User: How can a nanobody grip a site where hydrophobic side chains lie among acidic ones, across strands and loops? The target is bacterial large ribosomal subunit protein bL21.

Target sequence: MYAVVKTGGKQYRVSAGTKIKVEQLPVDVGAEVTLDQVLMIAEDGSVKLGTPLLSGAAVKAKVLSQGRGDKVNIFKMRRRKHYRKSQGHRQNFTELEITGIAG

Starting nanobody: DVQLVESGGGLVQPGGSLRLSCAASGFTFSIGSMGWFRQAPGKEREFIGAIIISLGIRYYAVSEKGRFTISRDNSKNTLYLQMNSLRPEDTAVYYCAALLDSGRKFEPEYVDYWGQGTLVTVSS

Computed backbone of the complex, before any changes:
């Protein structure tokens, strides 16, 4: 069983236990969230497609961590630690573990 | 600019259900997040839950599990709070709140717009 969910302008194919990195959420680590923009659910050869979203479908997840951008951005931040770097190269993310799919 | 008006409060018996509404008015509904707080007598304002509108992500205070559900009707610019299995300790003034910056945690000091509140009394 898997679903395709949309958040932050990106789509993610997920099953229970899948870990994904999404655009940063202002939610504490360990908190539970619900992603309600579900595009499809597939189970045992059956596919439910939304038009564009499946009404009443939801994906539950747990926040695993809050993280920062790739290695290049971290290197630039370390070299420039006397400067405020408020734009550009750093991409913050929230790591989620999918706990369930309903719909 | 944006005005938030709560409705649906009132007197309800323990174990009952109540649905609160928060109507947003203005020419644009470009708010980043909307959520609910409550304030019981003699207590500080308590976060219940919120929706990050652009992401379609709902989250709730850790202490609230399964009794309260947030939903939103995009066509009516309205946020809802469905409250089930109500208890006397849920008696409070319930406030709708909005944040322009969806990247901020939902804290009272960061809220951009508050509603006037609607009283919910749970009493036998």
């Amino acid at each position: 069983m898997y679903a395709v969910v949309k958040t932050g302008g990106k789509q993610y194919r997920v099953s229970a236990g899948t870990k994904i990195k999404v655009e940063q959420l202002p939610v504490d680590v360990g908190a539970e969230v619900t992603l309600d923009q579900v595009l499809m659910i597939a189970e045992d050869g059956s596919v439910k497609l939304g038009t564009p979203l499946l009404s009443g479908a939801a994906v539950k997840a747990k926040v695993l961590s809050q993280g920062r951008g790739d290695k290049v951005n971290i290197f630039k931040m370390r070299r420039r630690k006397h400067y405020r770097k408020s734009q550009g190269h750093r991409q913050n993310f929230t790591e989620l573990e999918i706990t369930g799919i309903a719909g | 600019d944006v005005q938030l008006v709560e409705s649906g409060g009132g007197l309800v018996q323990p174990g009952g259900s109540l649905r609160l509404s928060c109507a947003a008015s203005g020419f644009t509904f470009s708010i980043g997040s909307m959520g609910w707080f409550r304030q019981a007598p003699g207590k500080e304002r308590e976060f219940i839950g919120a929706i990050i509108i652009s992401l379609g992500i709902r989250y709730y205070a850790v202490s609230e599990k399964g009794r309260f559900t947030i939903s939103r009707d995009n066509s009516k610019n309205t946020l809802y709070l469905q409250m089930n299995s109500l208890r006397p300790e849920d008696t409070a003034v319930y406030y709708c709140a909005a944040l322009l910056d969806s990247g901020r945690k939902f804290e009272p000091e960061y809220v951009d717009y508050w509603g006037q509140g609607t009283l919910v009394t749970v009493s036998s």

Advisor: It has to cover nonpolar surface while replacing the water that polar groups lose. All structures and binding outcomes here are computed, and none comes from an experiment. Numbering is sequential along each chain, not an antibody scheme.

Initially, CDR2 makes most of the contact, including backbone hydrogen bonds to target Thr7, Thr34 and Asp36, while CDR3 reaches target Pro26 and Asp28.

User: What does S54R+L55Y in CDR2 do?

Advisor: Predicted binding is about the same, so the starting design stays. Binder Arg54 makes a backbone hydrogen bond to target Gln37, which serine only grazes, and binder Arg58 gains a salt bridge to target Asp36. Tyr55 rests against target Gly8 but lacks leucine's backbone hydrogen bond to Thr7. The gains and the loss may cancel.

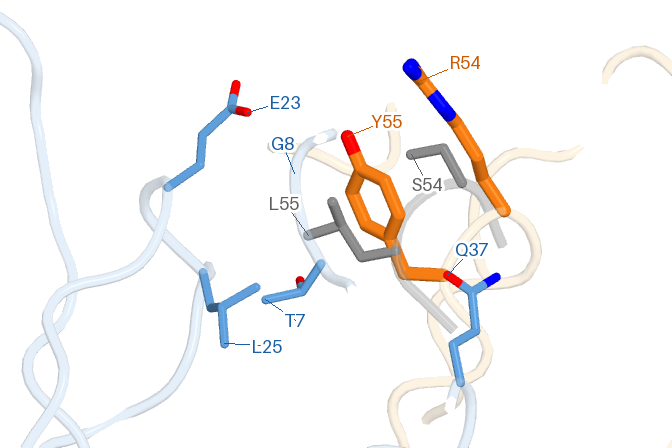
S54R+L55Y beside target Thr7, Gly8, Glu23 and Gln37, with old side chains gray, new ones orange and target residues blue. Only one of the repeated predictions is pictured each time, with dashes for its possible hydrogen bonds; the description keeps to bonds found in a majority of the models.

User: And S54G alone?

Advisor: It is expected to leave binding essentially unchanged and is not kept. Serine and glycine both merely brush target Gln37, suggesting that the serine hydroxyl contributes little.

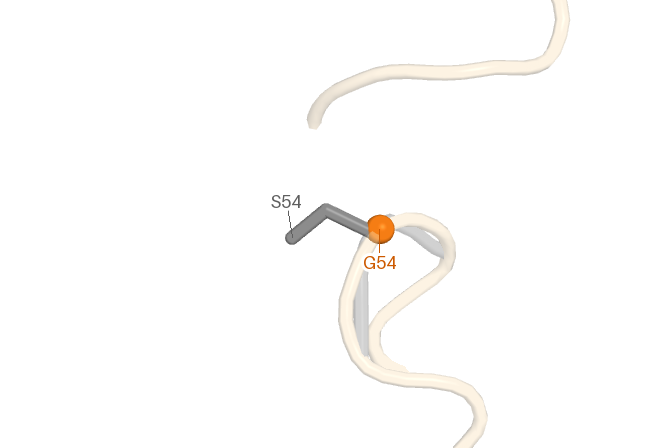
S54G, with no target residue close enough to draw.

User: What about L55V?

Advisor: This design is expected to be a weaker binder than the start. The backbone hydrogen bond to target Thr7 disappears, and valine only skims Lys6, Thr7, Gly8 and Gln37. Its shorter side chain branches beside the backbone, which may seat the loop less well.

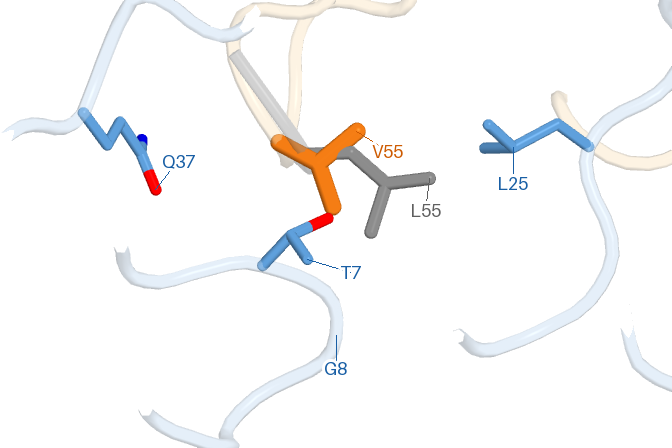
L55V near target Thr7, Gly8, Leu25 and Gln37.

User: How does S54G+K105R fare?

Advisor: Predicted binding holds roughly level, and neither substitution is retained. In CDR3, Arg105 preserves lysine's salt bridge to target Asp28 but loses its packing against Pro26. Binder Arg72 gains a salt bridge to target Asp36, possibly compensating, while binder Gly54 stays peripheral.

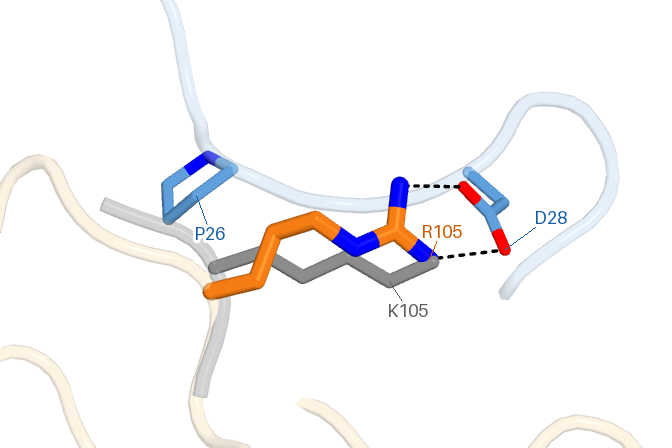
K105R beside target Pro26 and Asp28.

User: What happens with I51K?

Advisor: It is predicted to boost binding, giving the best design so far. Isoleucine at this CDR2 position hardly meets target Asp36, whereas lysine forms a salt bridge with it. A long, flexible side chain ending in a positive charge plausibly suits that carboxylate better than a hydrocarbon does.

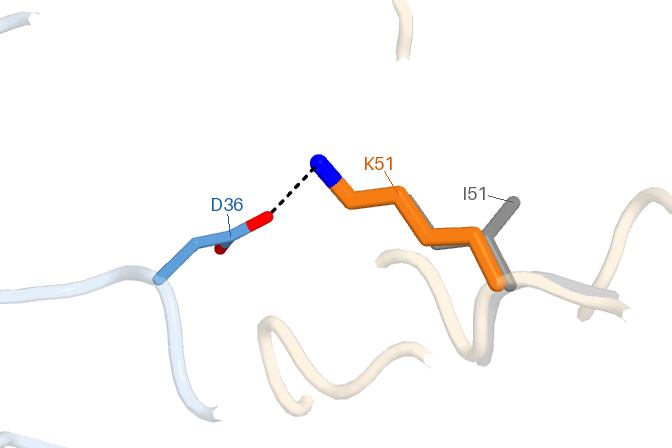
I51K beside target Asp36.

User: With Lys51 in place, what does I57Y do?

Advisor: The result is expected to be a stronger binder, so this CDR2 substitution is carried forward too. Isoleucine lies against target Leu25 and Val33. Tyrosine keeps those contacts, extends to Thr7, Leu35 and Leu96, and hydrogen bonds to Thr7. Its ring probably fills the hydrophobic patch more completely, while its hydroxyl suits a polar rim.

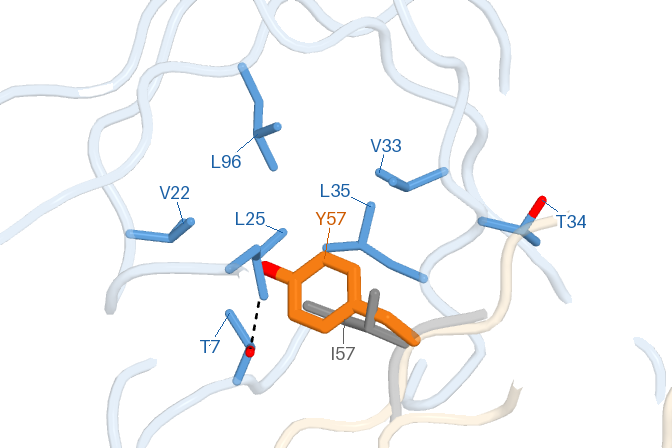
I57Y among target Thr7, Leu25, Val33, Leu35 and Leu96.

User: What about G103D in CDR3?

Advisor: This is predicted to diminish binding relative to the best design so far. Both residues only graze target Pro26, so the contacts do not explain it. Repulsion from the acidic site is one possibility.

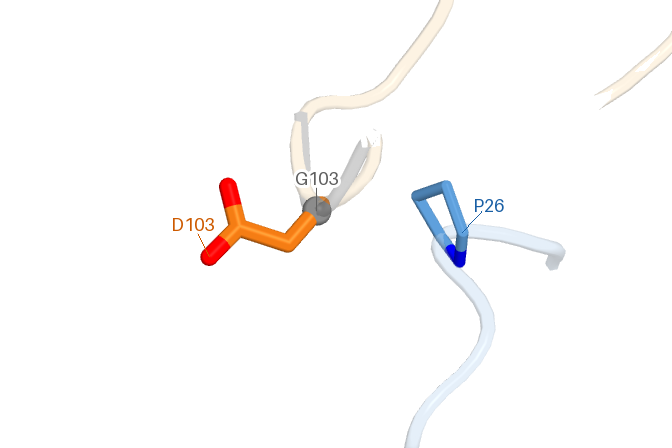
G103D near target Pro26.

User: And G32A in CDR1?

Advisor: The design is expected to be a much weaker binder, with no reliable placement on the target. Binder Gly32 has no consistent target contact, so the cause may be indirect: even a methyl group could crowd the nanobody's own loops.

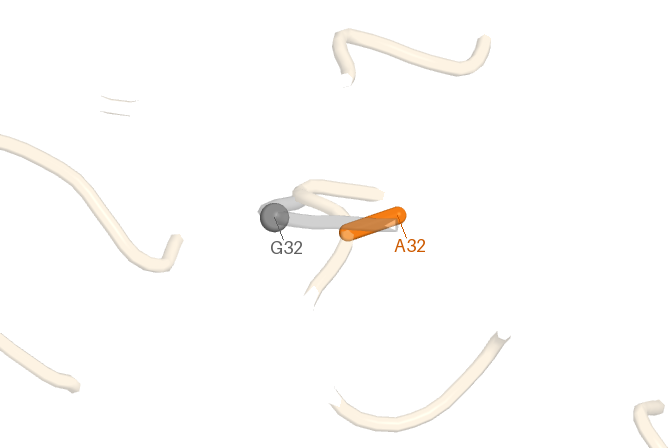
G32A overlaid on the earlier design's pose, with no target residue near enough to draw.

User: What does L55N do?

Advisor: It is predicted to diminish binding sharply. In the best design so far, Leu55 packs against target Glu23 and makes a backbone hydrogen bond to Thr7. Asparagine only brushes target Leu25, Leu35 and Gln37, and binder Gly56 loses its backbone pairing with target Asp36. Despite new packing between binder Val62 and target Ala31, the small polar residue seems to unsettle the loop.

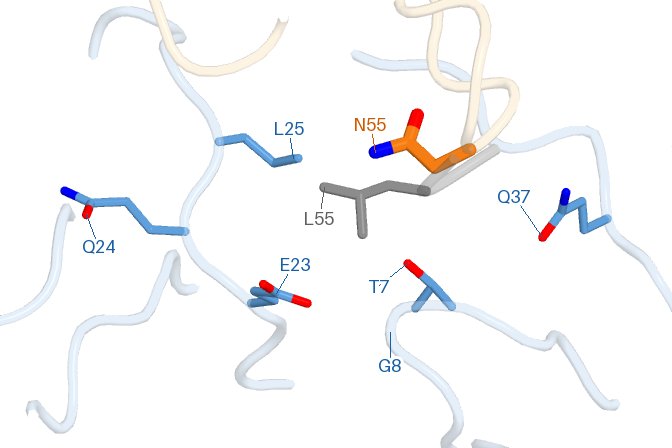
L55N near target Thr7, Glu23, Leu25 and Gln37.

User: How about S54R+G103Y?

Advisor: Together they are predicted to boost binding, and both join the best design so far. The old serine and glycine scarcely reach the target. Arg54 now forms a salt bridge with target Glu23, while Tyr103 hydrogen bonds to that glutamate and lies against it and Gln24. A cation and a hydroxyl both suit a carboxylate, but neither substitution appears alone, so the credit cannot be divided.

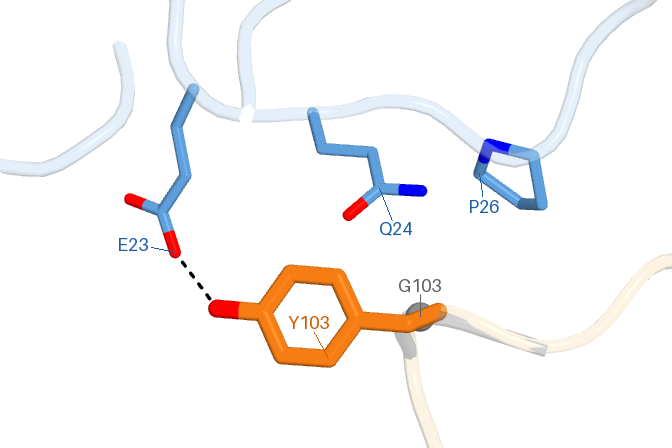
G103Y beside target Glu23, Gln24 and Pro26.

User: From there, what does R54Q+Y57Q do?

Advisor: A far weaker binder is expected, and no dependable bound arrangement emerges. The glutamines remove both the charge that pairs with target Glu23 and the ring that covers the patch around Leu25 and Val33. Either loss, or both, could be responsible.

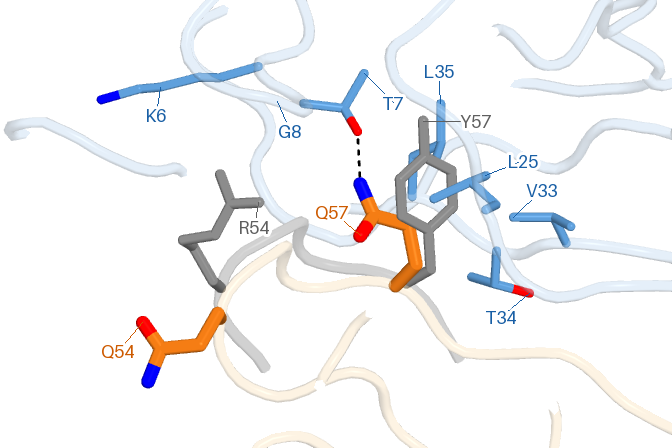
R54Q+Y57Q near target Thr7, Leu25, Val33 and Leu35.

User: What about I52V in CDR2?

Advisor: The substitution is predicted to diminish binding, so isoleucine stays. Binder Ile52 rests on target Pro26, whereas valine makes no lasting contact. With one carbon fewer, it apparently falls short of the proline ring.

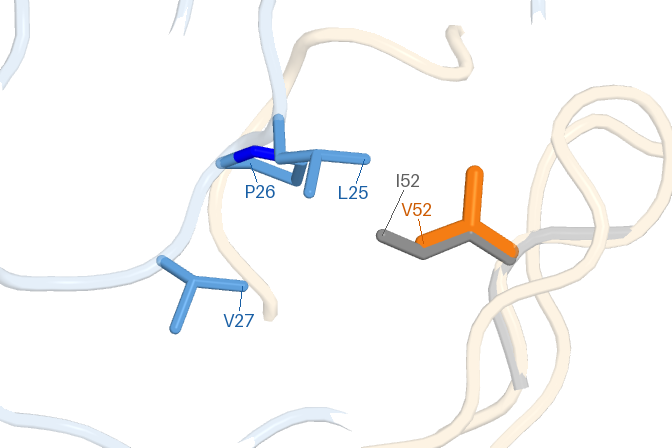
I52V near target Leu25, Pro26 and Val27.

User: And Y59T?

Advisor: This design is expected to be a much weaker binder and cannot be placed with confidence. Tyr59 in CDR2 covers target Val27 and Val33. Threonine retains a hydroxyl but probably offers too little nonpolar surface to span them.

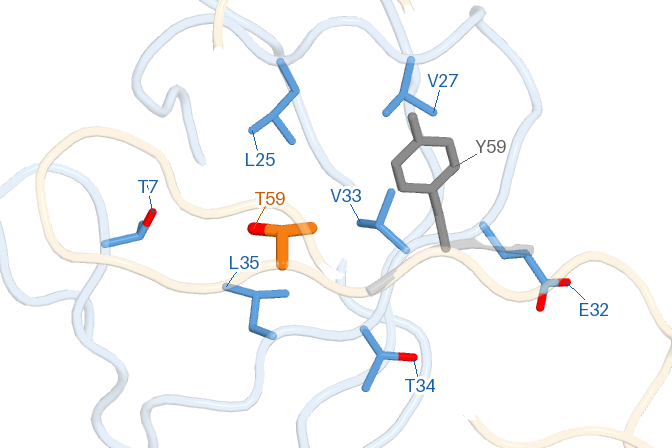
Y59T overlaid on the earlier design's pose, near target Leu25, Val27 and Val33.

User: What does S102W in CDR3 do?

Advisor: It is predicted to diminish binding. Serine only skims target Pro26, and tryptophan gains packing against Glu23. However, binder Leu55 and Tyr103 both lose their packing on that glutamate, and Tyr103 loses its hydrogen bond to it. The bulky indole seems to displace more useful neighbors.

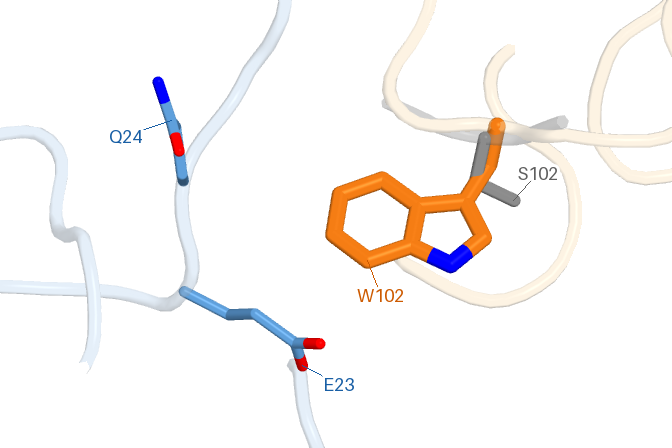
S102W beside target Glu23 and Gln24.

User: How does G56W fare?

Advisor: Expect a far weaker binder, for which the prediction finds no trustworthy pose. Gly56 in CDR2 hydrogen bonds backbone to backbone with target Asp36. A large side chain may block that close approach or disfavor a backbone shape that glycine adopts easily.

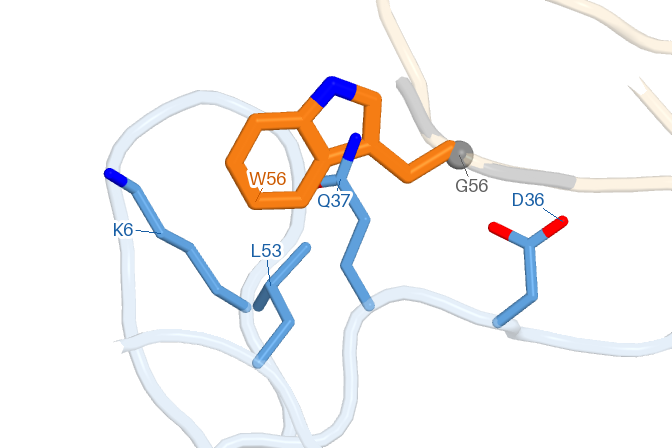
G56W overlaid on the earlier design's pose, near target Lys6, Asp36, Gln37 and Leu53.

User: What does L55N do now that the binder has Arg54 and Tyr103?

Advisor: Again it is predicted to diminish binding greatly. Leucine's hold on target Thr7 and Glu23 gives way to glancing contacts. Binder Gly56 loses its bond to target Asp36, and binder Tyr103 its packing against target Gln24. The added residues do not appear to make leucine dispensable.

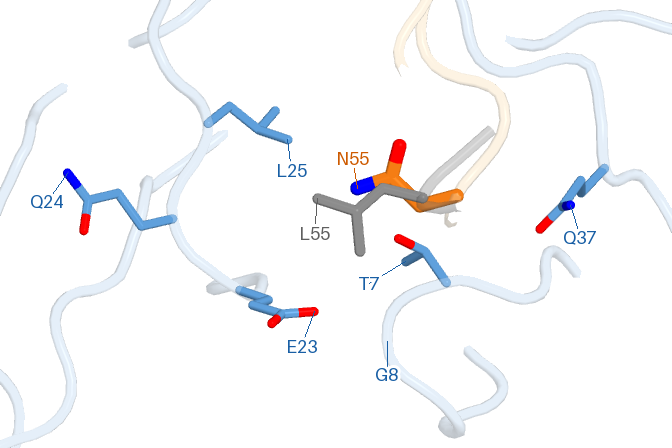
L55N near target Thr7, Glu23, Gln24 and Gln37.

User: And Y59Q?

Advisor: The design is expected to be a much weaker binder, with its position on the target uncertain. Glutamine is longer than threonine, yet neither replaces tyrosine against target Val27 and Val33. That suggests the broad ring matters more than reach or polarity.

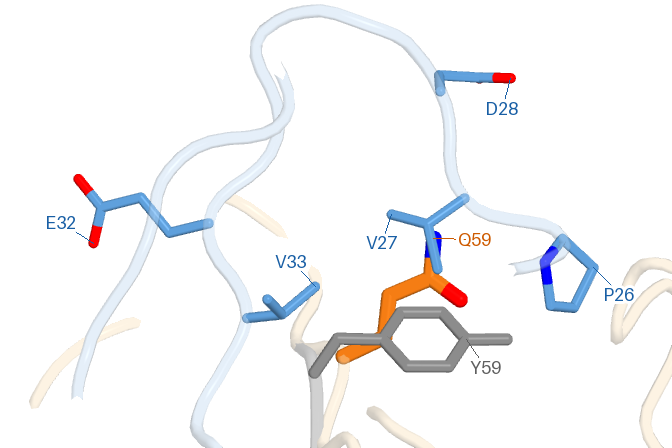
Y59Q overlaid on the earlier design's pose, near target Pro26, Val27 and Val33.

User: Which design is best overall?

Advisor: The one carrying I51K+S54R+I57Y+G103Y. It is expected to be a much stronger binder than the start, and its interface is predicted with confidence.

Final sequence: DVQLVESGGGLVQPGGSLRLSCAASGFTFSIGSMGWFRQAPGKEREFIGAKIIRLGYRYYAVSEKGRFTISRDNSKNTLYLQMNSLRPEDTAVYYCAALLDSYRKFEPEYVDYWGQGTLVTVSS

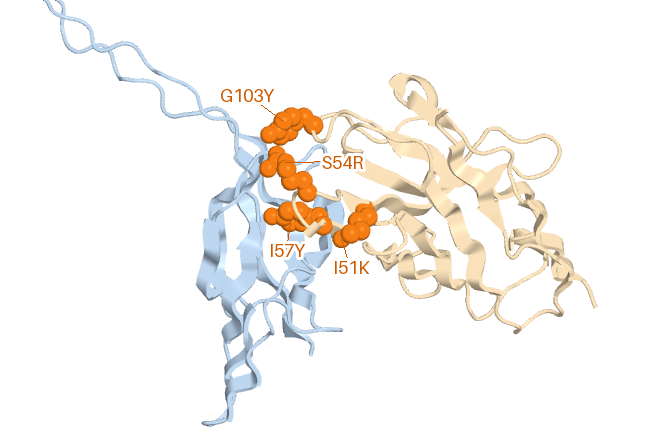
The whole complex, with the target pale blue, the binder pale orange and the side chains of I51K+S54R+I57Y+G103Y as orange spheres.

User: What does this target want from a binder?

Advisor: The predictions favor an interface carried by CDR2, with backbone hydrogen bonds from binder Leu55, Gly56 and Arg58 to target Thr7, Asp36 and Thr34, respectively. They favor aromatic rings at binder positions 57 and 59 over the target's leucines and valines, and a hydrophobic side chain at 52 long enough to reach target Pro26.

Around that core, they favor positive partners for the target's acids: binder Lys51 and Arg58 for Asp36, Arg54 for Glu23, and Lys105 for Asp28, where arginine also appears tolerated. Binder Tyr103, alongside Arg54, adds packing and a hydrogen bond at target Glu23.

On the binder, the predictions argue against enlarging Gly32 or Gly56, shortening Ile52 or Leu55, or trading the CDR2 tyrosines for smaller polar residues. They also disfavor an acid at 103, and bulk at 102 that gains contact at its neighbors' expense.